# Designing a minibinder against TrpR YerC/YecD

The target is TrpR YerC/YecD from Oscillospiraceae.

Target sequence: MIDRIKDSNTDKLAAGIVCIRTVEEAYRFLSDLCTISEITEMSKRLTAAEMLREGNTYNEIAEKTHLSTATITRVNRALRYGSDGYSMVLDRIGK

Starting binder: SPKVRDLFEMFEIEVREAAEEGDEREIEDIAYDYVIHIEKVDGNGSLSLEEILREQARIVYRLVGDAEFVRRLFRRVRRRLAAQ

A model of the two together, with the target as the first chain:
């Protein structure tokens, strides 16, 4: 999957993310890059990943986040069979 | 393999919502992505590409009931995979 998304533009985006040092800098970049709806959606997916790791059901996650079953399944697929990006971040922020 | 079976089940869940919304492009994107996910998990290569696509086609047909749609859809998925 990573090889299929890599190009000079996506490498630049990844480099931009890597140079963020603080929560304030992350908010500045996300708010310039994304709409409010896009940020909200990404935050809900991270919450779903956290809840899946805690053993919550799809129904509990849908109720909390208002994400569709398909979106929760996509998050679960990434947790179980992805590149460990959710787990890496959640571990580092103490979740 | 339990991991491969799990991925086919997840595929069906995602496709069901896209099919209910009539979103053909989303179904194609989901199918393309899941070939890559299944191939990664199936490290020993126990399933050929054609076996993966055939099982996906069976699942989509069960949800949509339109053989011509399924044939067109998987022709496009094959084309995208080959363009790698």
């Amino acid at each position: 999957m990573i090889d299929r998304i890599k190009d000079s533009n996506t490498d630049k985006l990844a480099a931009g993310i890597v140079c963020i040092r603080t929560v304030e800098e992350a908010y500045r970049f996300l708010s310039d890059l994304c709409t409010i709806s896009e940020i909200t959606e990404m935050s809900k997916r991270l919450t779903a990943a956290e809840m899946l790791r805690e053993g919550n059901t799809y129904n509990e996650i849908a109720e909390k986040t208002h994400l569709s079953t398909a979106t929760i399944t996509r998050v679960n697929r990434a947790l179980r069979y992805g590149s460990d990006g959710y787990s890496m971040v959640l571990d580092r922020i103490g979740k | 393999s339990p991991k491969v079976r799990d991925l086919f089940e997840m595929f069906e869940i995602e496709v069901r919502e896209a099919a209910e919304e009539g979103d053909e492009r989303e179904i194609e994107d989901i199918a393309y992505d899941y070939v890559i996910h299944i191939e990664k998990v199936d490290g020993n290569g126990s399933l050929s590409l054609e076996e993966i696509l055939r099982e996906q086609a069976r699942i989509v047909y069960r949800l949509v009931g339109d053989a011509e749609f399924v044939r067109r859809l998987f022709r496009r998925v094959r084309r995208r995979l080959a363009a790698q």

All structures and outcomes here are computed predictions, not laboratory measurements.

## Round 1

Problem: The template, meaning the best design so far, receives E14R and Q84E. Binder Glu14 packs against target Ala70, Thr73 and Arg74, forming a salt bridge with the last, while binder Gln84 rests on target Arg4. Is this a predicted gain or loss for binding?

Solution: Seemingly a large loss, with no reliable pose. Arg14 probably repels target Arg74, though Q84E may contribute.

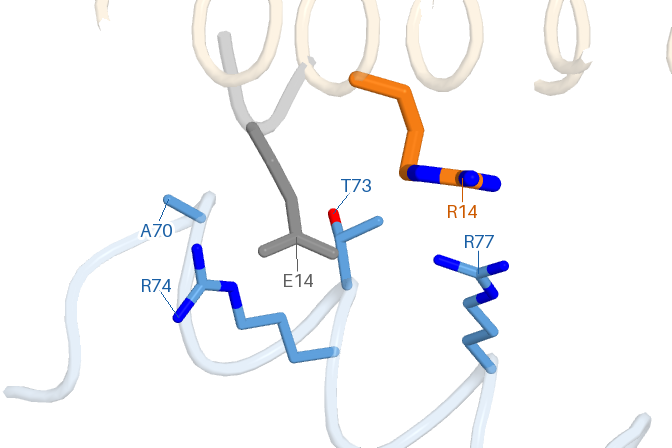
E14R near target Ala70, Thr73, Arg74 and Arg77, with the old side chain gray, the new one orange and target residues blue. Here and below, any dashes link polar atoms that lie close in one sampled model; some don't hold up in repeat predictions, and the text doesn't count them.

## Round 2

Problem: Binder Lys3 lies against target Tyr81, and binder Asp33 against target Met1. Binder Glu17 hydrogen-bonds to target Ser68 and touches Ala70. Do K3N, E17K and D33P strengthen the predicted hold?

Solution: No, predicted binding gets much weaker and the placement becomes uncertain. Proline may distort binder helix 2, and lysine may forfeit the Ser68 bond.

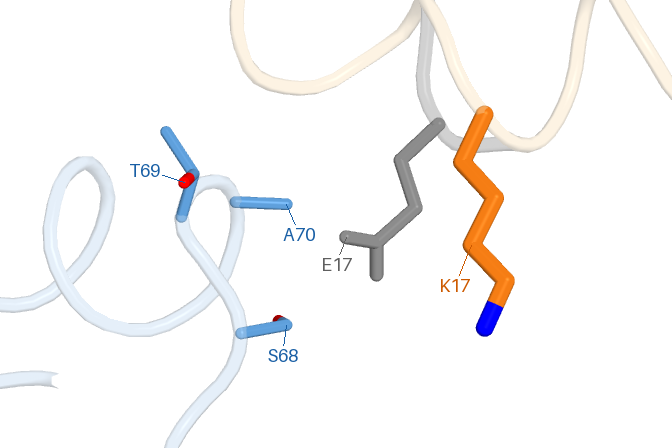
E17K on the template's pose, near target Ser68, Thr69 and Ala70.

## Round 3

Problem: E14M and Q84M put methionines at the binder's contacts with target Arg74 and Arg4, respectively. Is the variant a weaker or stronger predicted partner?

Solution: Much weaker, it appears, and no dependable complex emerges. Methionine can pack but cannot form a salt bridge, so the missing charge at 14 is a plausible cause.

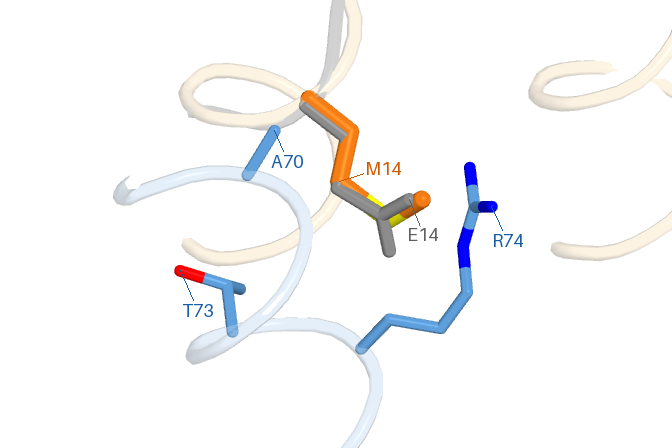
E14M on the template's pose, near target Ala70, Thr73 and Arg74.

## Round 4

Problem: Binder Asp6 pairs with target Arg80 and both touches and hydrogen-bonds to Tyr81. Binder Ile36 contacts target Met1 and Arg4. Would you expect a gain or a loss from D6S with I36V?

Solution: A large predicted loss, leaving the binding mode unresolved. Serine gives up the charge and valine a carbon, so both patches may suffer.

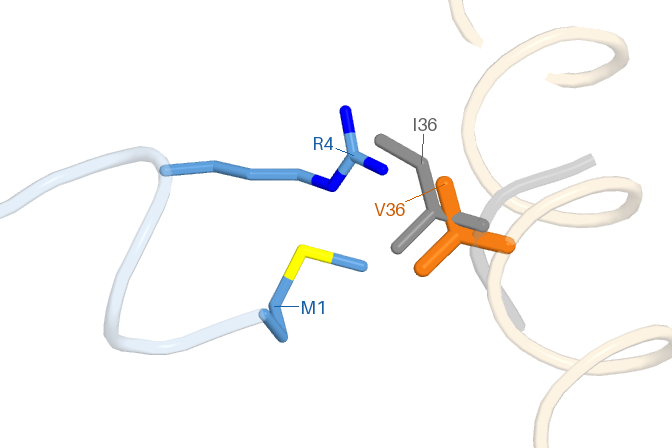
I36V beside target Met1 and Arg4.

## Round 5

Problem: Binder Lys3 touches target Tyr81, and binder Tyr32 hydrogen-bonds to target Arg4. Do K3T and Y32E tighten the modelled grip?

Solution: No, the modelled grip weakens sharply, with no trustworthy pose. Glutamate might suit an arginine in principle, but it may lack tyrosine's reach. The threonine's share is unknown.

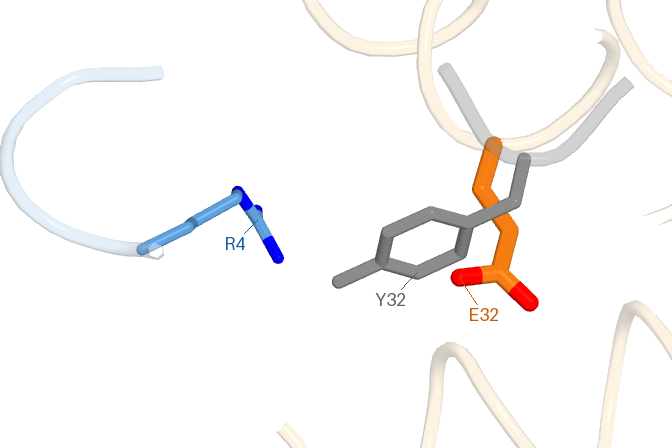
Y32E on the template's pose, near target Arg4.

## Round 6

Problem: K3F and E14Y introduce rings where the binder meets target Tyr81 and Arg74, respectively. Is the predicted partnership weaker or stronger?

Solution: Far weaker, it appears, and the docking is uncertain. Arginine, methionine and tyrosine at 14 all remove a negative charge, a likely common cause, though each comes with another mutation.

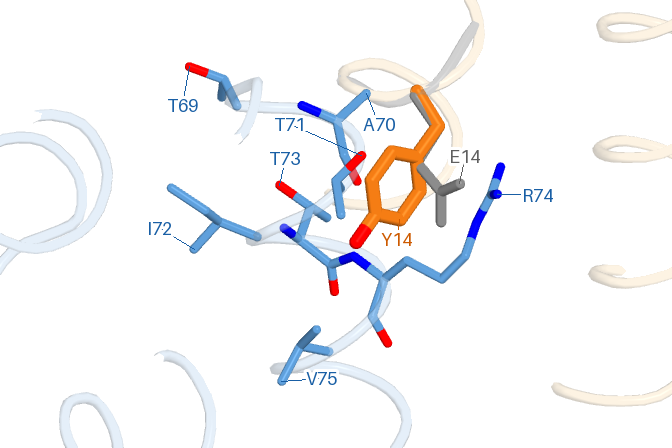
E14Y beside target residues Thr69 through Val75.

## Round 7

Problem: Binder Ile30 grazes target Arg74, binder His37 packs against and hydrogen-bonds to target Arg77, and binder Val41 touches target Tyr81. Are I30Y, H37R and V41L a computed gain or loss?

Solution: Seemingly a heavy loss, without a settled pose. All three side chains grow and may crowd the interface, and Arg37 could repel target Arg77.

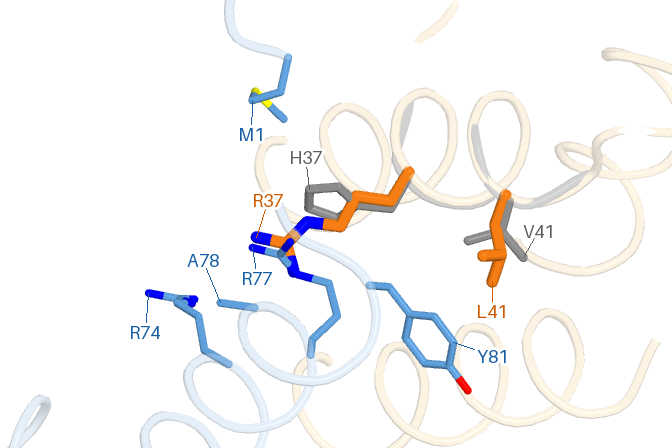
H37R and V41L on the template's pose, near target Met1, Arg74, Arg77 and Tyr81.

## Round 8

Problem: K3N, I30M and D33Y alter binder residues that touch target Tyr81, Arg74 (lightly) and Met1, respectively. Do they strengthen predicted binding?

Solution: No, predicted binding falls steeply and no clear arrangement is found. Trading an acid for a bulky ring near target arginines may hurt, but K3N, shared with round 2, is also a suspect.

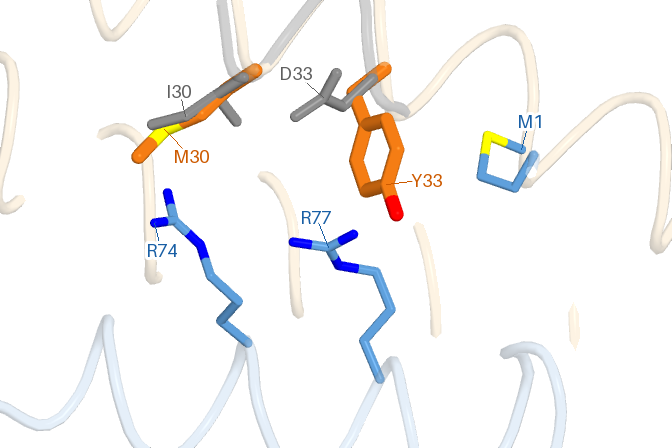
D33Y and I30M near target Met1, Arg74 and Arg77.

## Round 9

Problem: D33E alone lengthens the helix 2 acid that rests against target Met1. Is the variant a weaker or stronger predicted partner?

Solution: Stronger, it appears. Binder Glu33 keeps the Met1 contact and adds a salt bridge to target Arg74. The extra methylene probably brings the charge within reach. This becomes the template.

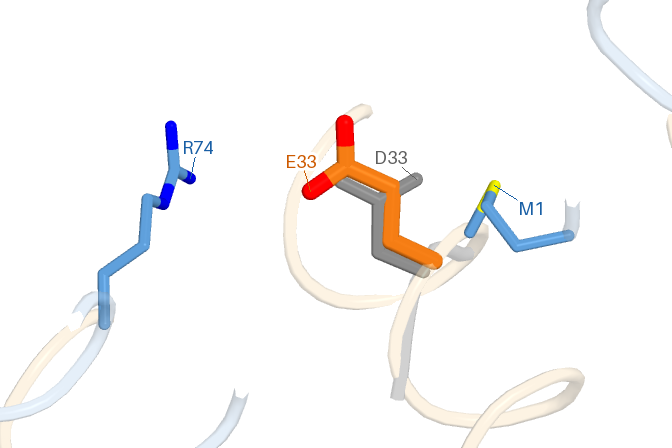
D33E with target Met1 and Arg74.

## Round 10

Problem: Binder Lys3 touches target Tyr81, while binder Arg5 and loop residue Ser46 make no lasting target contact. In your view, are K3P, R5A and S46R a predicted gain or loss?

Solution: Seemingly a gain, and all three are carried forward. Binder Pro3 still packs against Tyr81, and the other two positions stay out of contact. Proline often suits a helix's first turn, but the contacts do not explain the improvement.

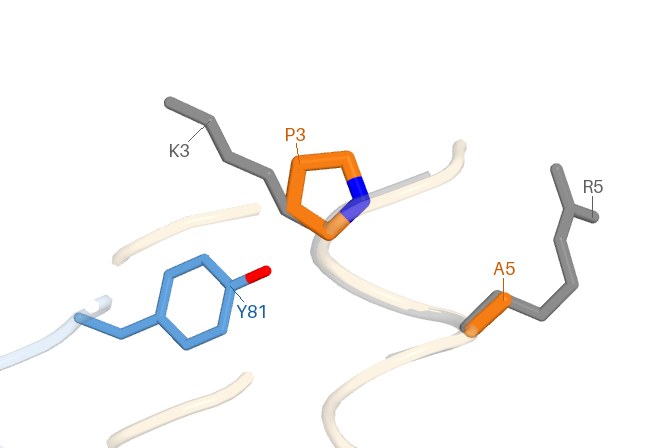
K3P and R5A, shown with target Tyr81.

## Round 11

Problem: Binder Ile13 sits on target Thr69 and Thr73. Binder Tyr32 hydrogen-bonds to target Arg4, and binder Lys40 to the backbone of target Gly82. Do I13V, Y32K and K40Q improve the predicted hold?

Solution: No, it is predicted to be much weaker. Val13 keeps both threonine contacts, but Lys32 puts a positive charge beside Arg4, and Gln40 only brushes target Met1 and Tyr81. Binder Ile36 also leaves Met1. Repulsion and the lost hydrogen bonds probably outweigh new salt bridges from binder Glu14 and Glu33 to target Arg77.

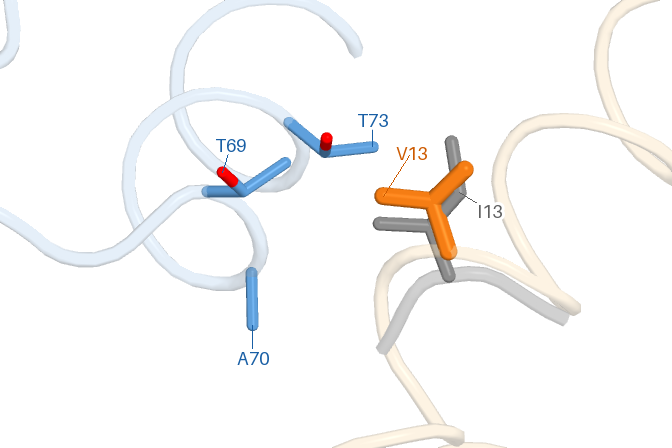
I13V near target Thr69, Ala70 and Thr73.

## Round 12

Problem: I36S alone replaces the binder isoleucine lying against target Met1 and Arg4. Is the modelled partner weaker or stronger?

Solution: Weaker, it appears. Ser36 loses Met1 and hardly reaches Arg4. Binder Tyr32 and Gln84 make new contacts with Arg4, but these apparently cannot replace a sizeable hydrophobic side chain.

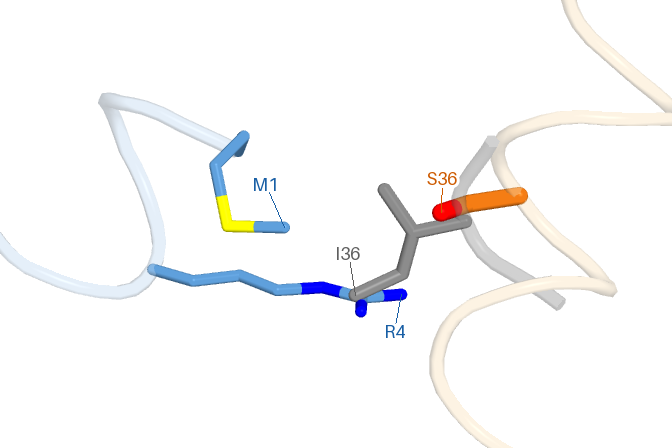
I36S beside target Met1 and Arg4.

## Round 13

Problem: Binder Met10 spans target Thr73, Asn76, Arg77 and Tyr81. Binder Tyr34 leans on target Arg77, and binder Val41 on target Tyr81. Are M10V, Y34H and V41A a predicted gain or loss?

Solution: Seemingly a large loss, with no credible pose. Short, branched valine probably cannot cover methionine's broad patch, although the other two mutations also remove bulk.

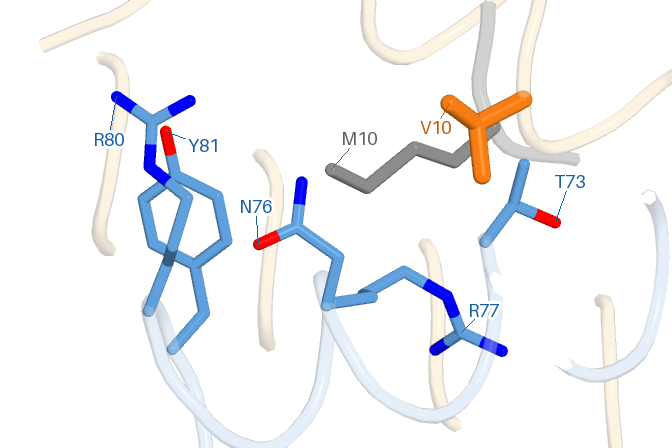
M10V near target Thr73, Asn76, Arg77, Arg80 and Tyr81.

## Round 14

Problem: Binder Ile30 skims target Arg74, and binder Tyr32 hydrogen-bonds to target Arg4. Do I30L and Y32M strengthen computed binding?

Solution: No, computed binding gets weaker. Leu30 only skims target Arg74 and Arg77, and Met32 makes faint contact with Arg4. Binder Lys40 loses its bond to target Gly82. The missing hydrogen bonds may explain the decline, which comes even though binder Glu14 and Glu33 pair with Arg77.

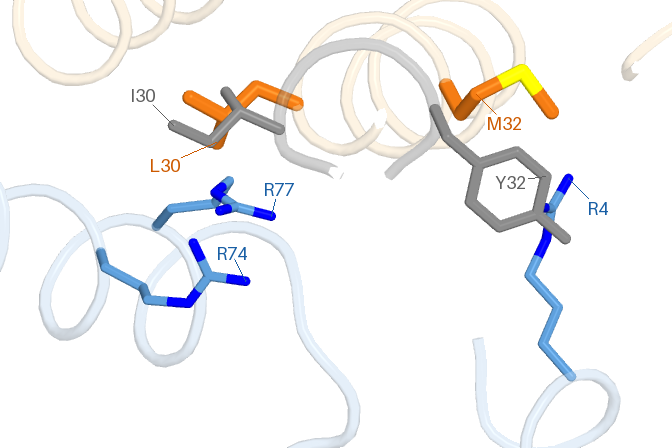
I30L and Y32M near target Arg4, Arg74 and Arg77.

## Round 15

Problem: Y32E, now alone, replaces the binder tyrosine bonded to target Arg4. Is the variant a weaker or stronger predicted partner?

Solution: Much weaker, it appears. Glu32 finds no stable target contact. Binder Glu17, Glu26 and Lys40 lose their links to target Ser68, Arg74 and Gly82, respectively, although the Arg77 salt bridges appear again. Variants with acidic, basic and flexible nonpolar residues at 32 all fare worse, suggesting that tyrosine's ring and reach matter more than charge.

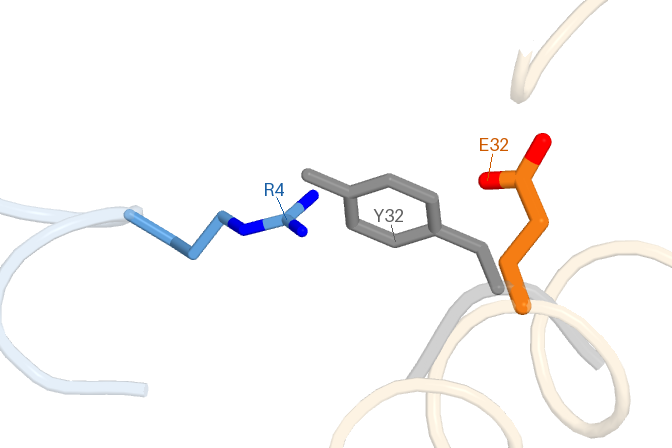
Y32E with target Arg4.

## Round 16

Problem: Binder Pro3 touches target Tyr81, binder Glu17 meets target Ser68 and Ala70, and binder Gln84 rests on target Arg4. Would you predict a gain or a loss from P3G, E17Y and Q84M?

Solution: A large predicted loss. Gly3 scarcely meets Tyr81, and Met84 leaves the target. Tyr17 keeps Ala70 but moves its hydrogen bond from Ser68 to target Thr69, packing there while binder Ile13 loses that contact. The new bond apparently cannot offset the thinner packing elsewhere.

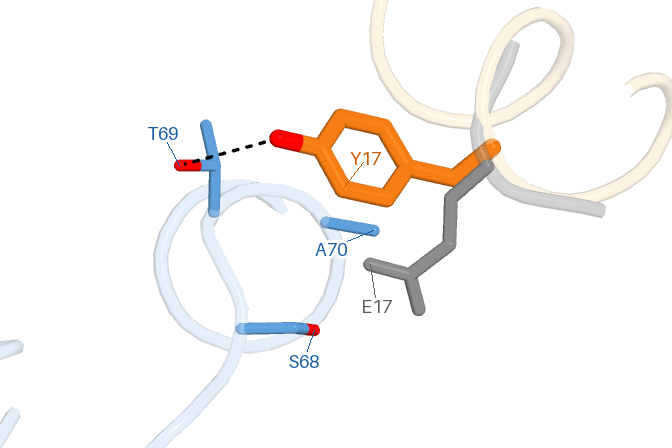
E17Y near target Ser68, Thr69 and Ala70.

## Round 17

Problem: Binder Glu21 has no regular target contact, and binder Tyr34 presses against target Arg77. Do E21N and Y34N strengthen the predicted hold?

Solution: Yes, predicted binding strengthens, and both join the template. Asn21 stays out of contact and Asn34 just grazes Arg77. Binder Glu14 switches its salt bridge from target Arg74 to Arg77 and packs on Thr73, while binder Glu33 bridges both arginines. Removing the ring may give the acids better access to Arg77. However, those bridges also form in rounds 11, 14 and 15 with Tyr34 present, so they are not the whole explanation, and E21N may contribute.

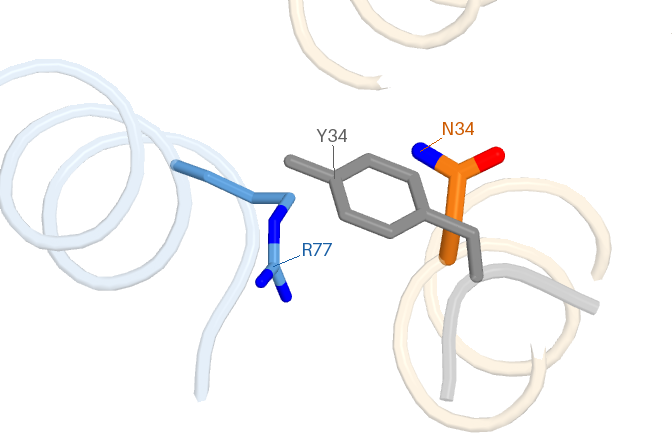
Y34N beside target Arg77.

## Round 18

Problem: Binder Glu14 now pairs with target Arg77 and touches Thr73 and Arg74. Binder Leu81, in helix 4, makes a backbone hydrogen bond with target Arg4. Do E14R and L81I make a weaker or stronger predicted partner?

Solution: Far weaker, it appears, with no convincing pose. Isoleucine retains the backbone atoms but could shift the helix. The likelier cause, as in round 1, is a positive charge facing two target arginines.

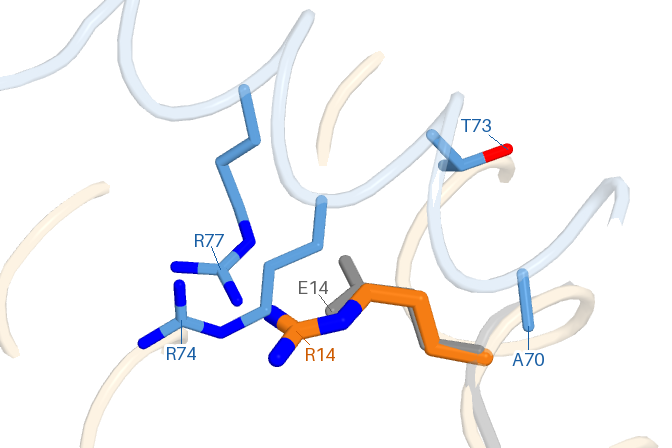
E14R on the template's pose, near target Ala70, Thr73, Arg74 and Arg77.

## Round 19

Problem: Binder Pro3 rests on target Tyr81, while binder Glu33 touches target Met1 and bridges Arg74 and Arg77. Are P3Y and E33W a predicted gain or loss?

Solution: Seemingly a loss. Tyr3 keeps the Tyr81 contact, but Trp33 only brushes target Met1, Ile5 and Arg77. Binder Asn34 gains packing and a hydrogen bond with Arg77, while binder Leu81 loses its bond to target Arg4. The two missing salt bridges are the probable cost.

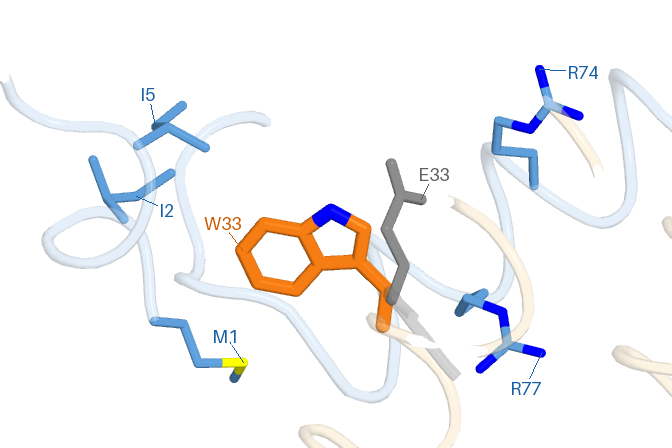
E33W near target Met1, Ile2, Ile5, Arg74 and Arg77.

## The resulting design

The best design is the round 17 template, carrying K3P, R5A, E21N, D33E, Y34N and S46R. It is predicted to bind far better than the starting design, and its interface is modelled with confidence.

Final binder: SPPVADLFEMFEIEVREAAENGDEREIEDIAYENVIHIEKVDGNGRLSLEEILREQARIVYRLVGDAEFVRRLFRRVRRRLAAQ

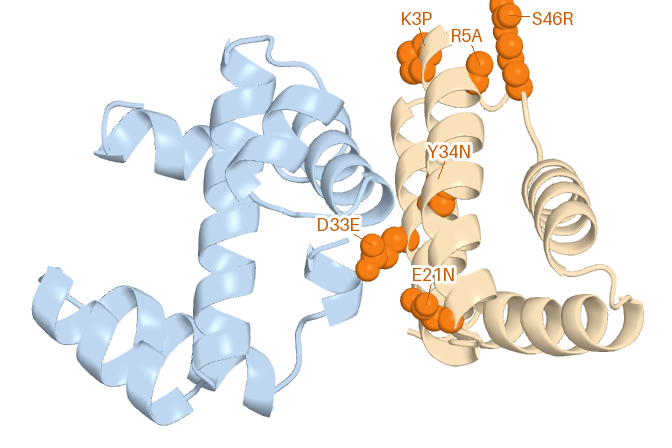
The final complex, with the target pale blue, the binder pale orange and the changed side chains as orange spheres.

## What this target wants

The predictions favor acids facing the target's arginine-rich helix: binder Glu14 at Arg77, Glu33 at Arg74 and Arg77, and Asp6 at Arg80. Only at 33 does a single mutation test this, with glutamate outperforming aspartate.

They also favor keeping the packing around those charges. Binder Met10 stretches from target Thr73 to Tyr81, a ring that binder Pro3, Leu7 and Val41 also touch. Binder Ile13 covers target Thr69 and Thr73, and binder His37 hydrogen-bonds to target Arg77. At the edges, binder Glu17 and Lys40 bond to target Ser68 and Gly82. A small polar residue is acceptable at binder position 34.

At the target's N-terminus, single mutations support tyrosine at binder position 32, against Arg4, and a sizeable hydrophobic residue at 36, against Met1 and Arg4.

The predictions argue against replacing Tyr32, even with an acid, or shrinking Ile36. On the less certain evidence of combined mutations, they also disfavor positive charges at 14, 32 or 37, bulky rings in place of the acids, a shorter side chain at 10, and proline within helix 2.